# Nanobody mutants against a RelE/ParE family toxin

The target was a type II toxin-antitoxin system RelE/ParE family toxin from the Parcubacteria group.

Target sequence: MDKIKKALRKLDAKEQKLVREALILLKAGQYDTLDLKKLKGRDDIYRIRKGSIRIIFRKDRAGKIYILAIERRSNTTYNF

Starting nanobody, numbered sequentially along the chain: QVQLQESGGGLVQAGGSLRLSCAASGTITDDYVMGWYRQAPGKERELVAGIFYDGSAAYADSVKSRFTISRDNAKNTVYLQMNSLKPEDTAVYYCAAGLGGFRGFDYWGQGTQVTVSS

Co-folded model of the target and the binder:
């Protein structure tokens, strides 16, 4: 919780809004509108991409969502 | 513990407007998302809109541009302004709250009926 909240605070305001909007859709189970991919080697861990931001989460068998990480993918945006 | 109380439901003609309110008891921290779900007879409960403490919001595609979610943090109250209502918007509308997308929605209201006549 504190680690994820801290990671979110490192993003700029526009990035924070995008992440929060994605979390609402994720919480509602509306995955079709999300750029979602399952991670290799695990059948319960997923990645959402939102611009330069990556959200990593686990989904348990009851469908409950646990956010594991929110991170900026790279400085690629700044190189363009 | 958080308790949610909906109000503002009722009967309205197609094309009309309604405003739903959801008052939360206790202190809602900035980690909570609040939102509205609806359930029509014979259908699964579906997201209508959700909103974070900072005003970040998302909507189901079926209600985008017609419905607006907002919140008054001083009153721990969330509003759903429903415009251009259609008969297919007829449902029981439930207020829900939970930690910022992390753990599902832990708290639900009892629901308020919205009926849109043709």
């Amino acid at each position: 919780m504190d680690k994820i909240k801290k990671a979110l605070r490192k993003l700029d305001a526009k990035e924070q809004k995008l992440v929060r909007e994605a979390l609402i859709l994720l919480k509602a189970g509306q995955y079709d509108t999300l750029d979602l991919k399952k991670l290799k080697g695990r059948d319960d861990i997923y990645r959402i991409r939102k611009g330069s931001i990556r959200i990593i989460f686990r989904k348990d068998r009851a469908g409950k969502i646990y956010i594991l990480a929110i991170e900026r993918r790279s400085n690629t945006t700044y190189n363009f | 513990q958080v308790q949610l109380q909906e109000s503002g439901g009722g009967l309205v003609q197609a094309g009309g407007s309604l405003r739903l309110s959801c008052a939360a008891s206790g202190t809602i921290t900035d980690d909570y998302v609040m939102g509205w779900y609806r359930q029509a007879p014979g259908k699964e409960r579906e997201l209508v809109a959700g909103i974070f403490y900072d005003g970040s919001a998302a909507y189901a595609d079926s209600v985008k541009s017609r419905f607006t979610i907002s919140r008054d943090n001083a009153k721990n109250t969330v509003y759903l302004q429903m415009n251009s209502l259609k008969p297919e918007d007829t449902a029981v509308y439930y207020c829900a709250a939970g930690l910022g997308g992390f753990r599902g929605f832990d708290y639900w209201g009892q629901g308020t009926q919205v009926t849109v006549s043709s």

All structures and binding outcomes here were computed, and nothing was measured.

## 1. G101M

G101, in the binder's CDR3, became methionine. It had no assignable contacts, because the starting design could not be placed reliably on the target.

The mutant was a better predicted binder and became the incumbent. M101 lay against target L8 and L23, and its backbone hydrogen-bonded to target K27. A flexible hydrophobic side chain probably supplied an anchor that glycine could not.

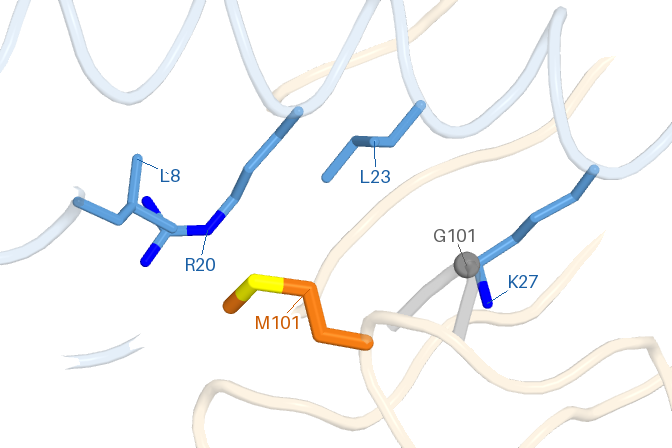
G101M near target L8, R20, L23 and K27, with the old binder laid onto the new pose, the old residue gray, the new one orange and the target blue. Throughout, dashed lines are the polar contacts of just the one model drawn; the text follows the consensus of the predictions, so the two can differ.

## 2. D54T

Threonine replaced D54 in CDR2, which had rested against target R20 and formed a salt bridge with it.

The modelled interface deteriorated sharply, and the replacement was dropped. No dependable pose remained, probably because short, neutral threonine could not pair with the arginine's charge.

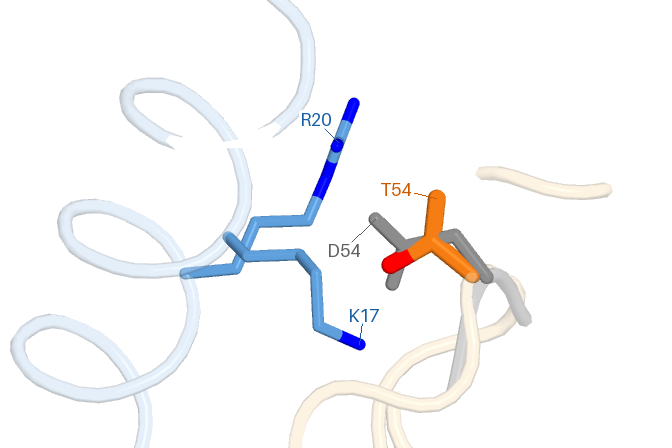
D54T laid onto the earlier pose, beside target K17 and R20.

## 3. D54Q

The same aspartate, the partner of target R20, was changed to glutamine.

This mutant was less likely to bind, by the model, and was not kept. Its placement was also uncertain. Glutamine can hydrogen-bond but has no charge, so both results suggested that the carboxylate mattered.

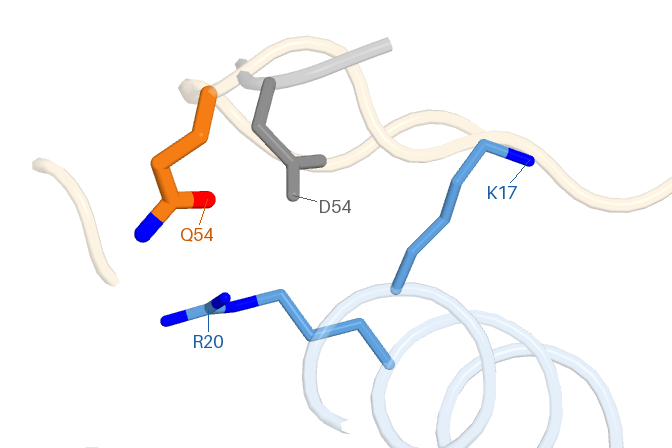
D54Q with target K17 and R20.

## 4. A57I

A57 in CDR2, which only grazed target E21 and I24, became isoleucine.

The replacement was computed to be unfavorable and was discarded. The binder no longer had a well-defined position. A bulky, branched side chain may have crowded the approach to this target helix.

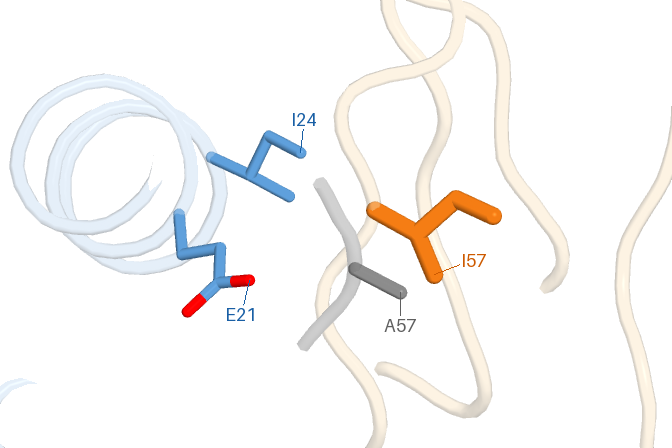
A57I with target E21 and I24.

## 5. F52Q and F102Y

Two phenylalanines were replaced together. F52 in CDR2 had covered target R20, L23 and I24, while F102 in CDR3 had touched target I4, L23 and I67.

The mutant was a far poorer predicted binder, and neither replacement was retained. It could not be docked with confidence. Both added polarity against largely hydrophobic surfaces, a plausible cost, but their effects could not be separated.

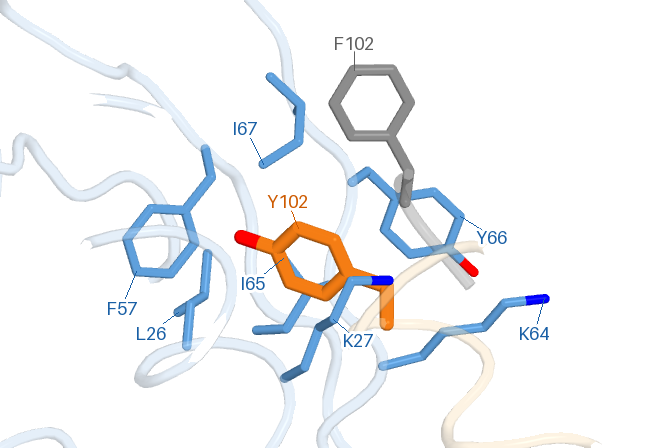
F102Y laid onto the earlier pose, near target L26, K27, I65, Y66 and I67.

## 6. D31Y

Tyrosine took the place of D31, a CDR1 residue salt-bridged to target K5.

The change was expected to hurt, so the incumbent stayed. The pose became unreliable, perhaps because a large neutral ring was a poor substitute for an acid facing lysine.

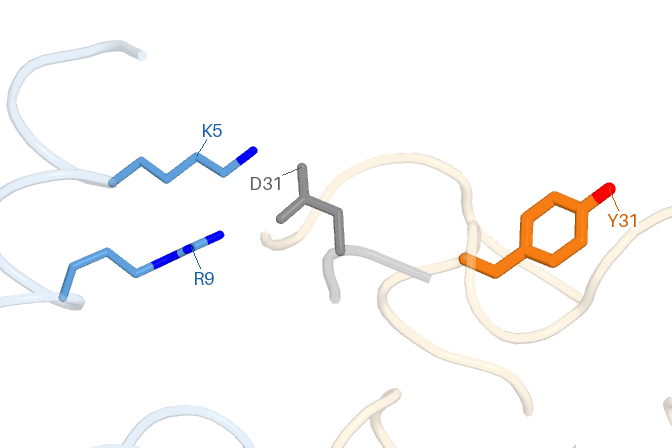
D31Y laid onto the earlier pose, beside target K5 and R9.

## 7. F52W

F52, lying across target R20, L23 and I24, was changed to tryptophan.

The modelled interface improved, and this mutant became the incumbent. W52 kept those contacts and added a hydrogen bond to the backbone of target R20, while binder R103 gained contact with target I65. The indole probably suited the site by combining a broad nonpolar face with an NH donor.

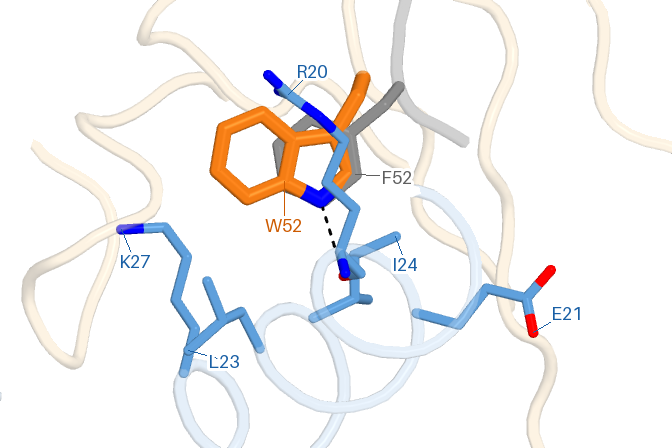
F52W with target R20, E21, L23, I24 and K27.

## 8. G100V

G100 in CDR3, in marginal contact with target L23 and K27, became valine.

The result was a poorer predicted binder and was set aside. V100 still only brushed those residues, and binder M101 lost contact with target L23. In this version of the loop, valine seemed to disturb its neighbor without gaining any packing of its own.

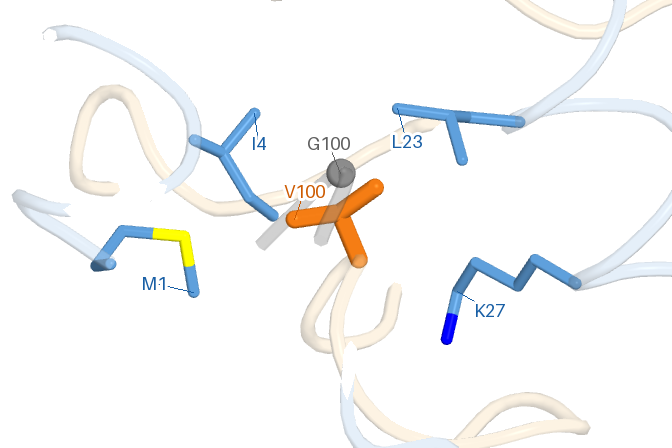
G100V with target M1, I4, L23 and K27.

## 9. G50F and F105L

G50 in CDR2, which had skimmed target I24, became phenylalanine. F105 in CDR3, which had leaned on target K27, became leucine.

The pair was computed to be strongly unfavorable and was dropped. No trustworthy pose emerged. A ring may not have fitted in the space left by glycine, although neither replacement was tested alone.

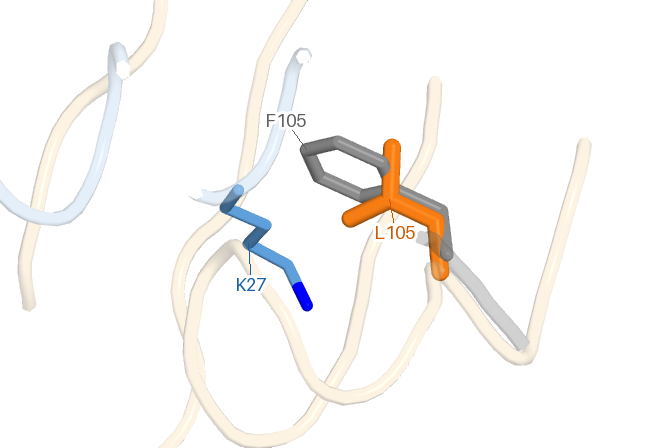
F105L laid onto the earlier pose, next to target K27.

## 10. F102R and F105E

Two CDR3 phenylalanines became charged residues. In the incumbent, F102 touched target M1 and hydrogen-bonded to target K27 through its backbone, and F105 lay against that same lysine.

The mutant was more likely to bind, by the model, and took over as the incumbent. R102 preserved the backbone bond but lost the M1 contact, and E105 had no persistent partner on the target. The contacts did not explain the gain, and this comparison could not assign it to either replacement.

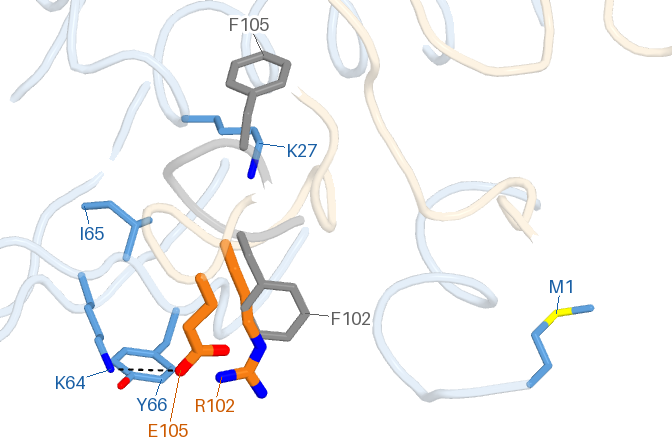
F102R and F105E with target M1, K27, K64, I65 and Y66.

## 11. D30N

D30 in CDR1, which formed a salt bridge with target R9, was replaced by asparagine.

The modelled interface deteriorated, and D30 was kept. N30 made no lasting target contact. Elsewhere, binder G100 gained a backbone hydrogen bond to target K27, and M101 reached target L26 and K27, but binder V33 and R103 lost target I24 and I65, respectively. Since asparagine is close to aspartate in shape, the missing charge was the likely cause.

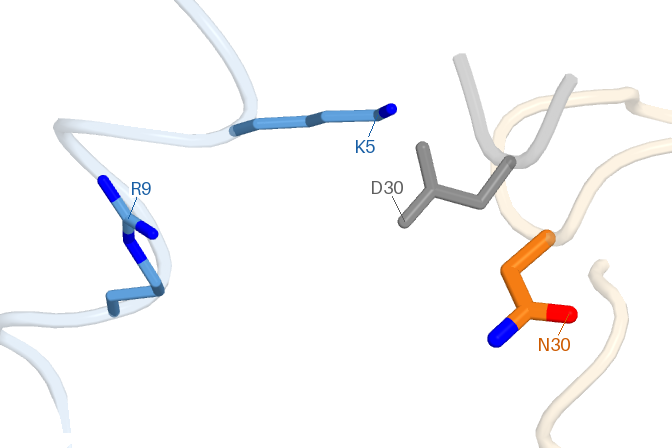
D30N with target K5 and R9.

## 12. L99E

Glutamate replaced L99 in CDR3, whose backbone hydrogen-bonded to target K27.

Predicted binding was essentially unchanged, and the incumbent stood. E99 made the same bond and formed no salt bridge. A contact made through the backbone presumably depended little on the side chain.

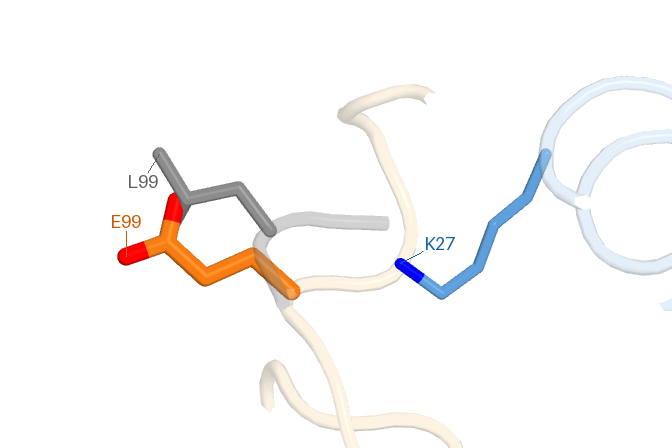
L99E with target K27.

## 13. D30M

D30, still paired with target R9, was changed to methionine.

This replacement was expected to hurt and was not carried forward. M30 made only a glancing contact with target R20, while binder M101 picked up target M1. As with asparagine, losing the salt bridge seemed to outweigh gains elsewhere.

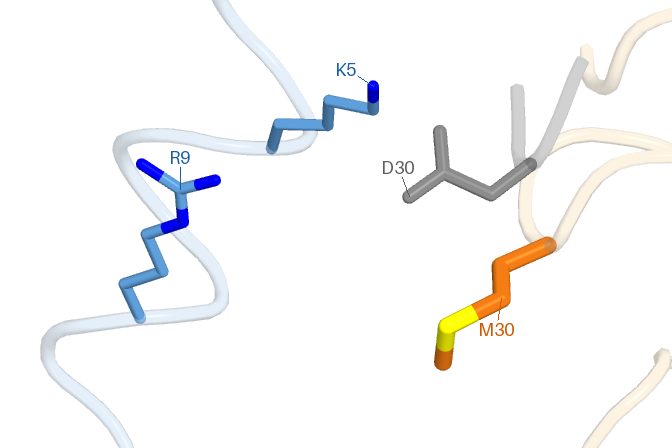
D30M with target K5 and R9.

## 14. G100V

Valine was tried at position 100 in the incumbent carrying R102 and E105. G100 there made only light contact with target L23 and K27.

The mutant was a better predicted binder and became the incumbent. V100 nestled against target L23, K27 and I67, although binder R103 lost target I65. The contrast with mutant 8 suggested that the replacements at 102 and 105 had let the loop seat valine against this nonpolar patch.

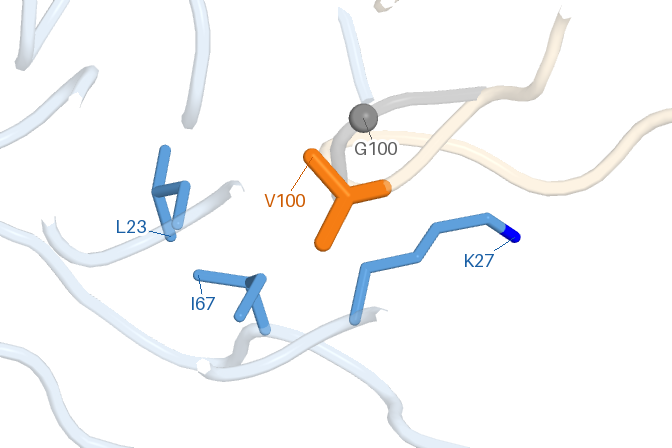
G100V with target L23, K27 and I67.

## 15. V100G and R102F

Two CDR3 positions reverted to their starting residues. V100 had contacted target L23, K27 and I67, whereas R102 by then had no consistent target contact.

The pair was computed to be roughly neutral and was not adopted. G100 merely grazed target L23 and K27, and F102 touched target D2. Binder R103 came against target K64, bringing like charges together. The new contacts may have offset the lost valine packing. This mutant differed from mutant 7 only by E105 yet matched a later incumbent, which hinted that F105E was useful in itself.

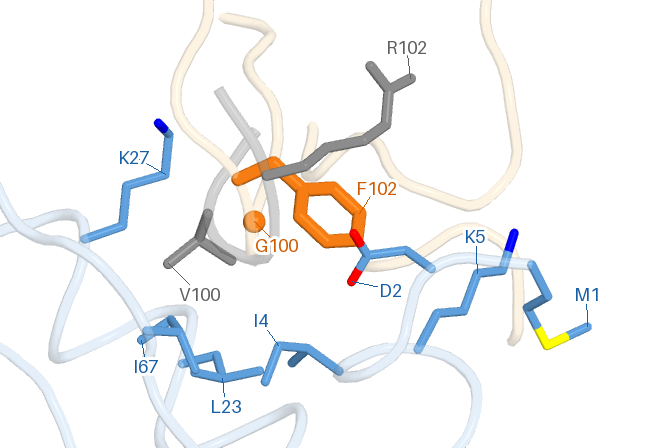
V100G and R102F with target M1, D2, L23, K27 and I67.

## 16. M34F

M34 in CDR1, which had no stable contact with the target, became phenylalanine.

The modelled interface was about as good as before, and M34 stayed. F34 did not engage the target either, and binder V33 lost its contact with target I24. Position 34 usually faces a nanobody's core, which may explain the indifference.

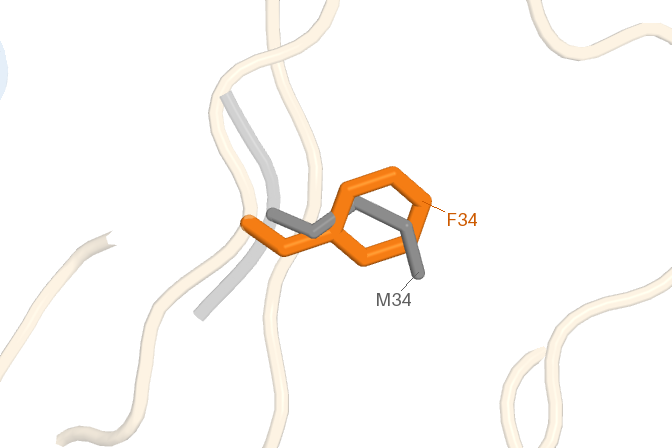
M34F, with no target residue close enough to be drawn.

## 17. W52F

W52 was returned to phenylalanine. It had covered target R20, L23 and I24 and hydrogen-bonded to the R20 backbone.

The mutant was about equally likely to bind, by the model, and the incumbent kept W52. F52 retained the packing without the hydrogen bond. The bond therefore seemed dispensable in this background, perhaps because the revised CDR3 held the pose well enough.

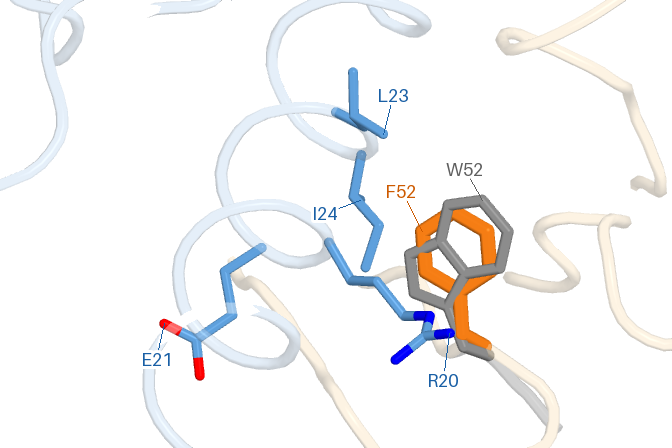
W52F with target R20, E21, L23 and I24.

## The final design

Mutant 14 was the best overall, carrying F52W, G100V, G101M, F102R and F105E. It was a far better predicted binder than the start, and its interface was modelled with confidence.

Final sequence: QVQLQESGGGLVQAGGSLRLSCAASGTITDDYVMGWYRQAPGKERELVAGIWYDGSAAYADSVKSRFTISRDNAKNTVYLQMNSLKPEDTAVYYCAAGLVMRRGEDYWGQGTQVTVSS

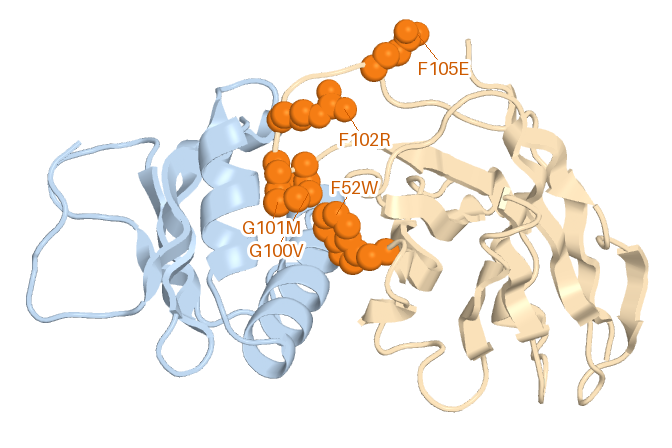
The final complex, with the target pale blue, the binder pale orange and side chains that differ from the start as orange spheres.

## What the predictions favored

The predictions favored nonpolar side chains over the target's hydrophobic helical surface. Binder M101 reached target I4, L8 and L23, and V100 covered L23, K27 and I67, though valine helped only after positions 102 and 105 had changed. Binder position 52 suited an aromatic ring across target R20, L23 and I24, with tryptophan ahead early and phenylalanine comparable later. Binder V33 and A58 added contacts around target I24, while framework Y37 and L47 met target A28.

Around that surface, the model favored acids facing the target's basic residues. Binder D30 paired with target K5 and R9, D54 with R20, and D106 with K27, while D31 lay against K5. Target K27 also hydrogen-bonded to the backbone of binder position 99, where leucine and glutamate served about equally.

The main things to avoid were neutral replacements for binder D30, D31 or D54, and added branching bulk at A57. Bulk at G50 and a polar residue at 52 were also suspect, although each was tested only as part of a pair.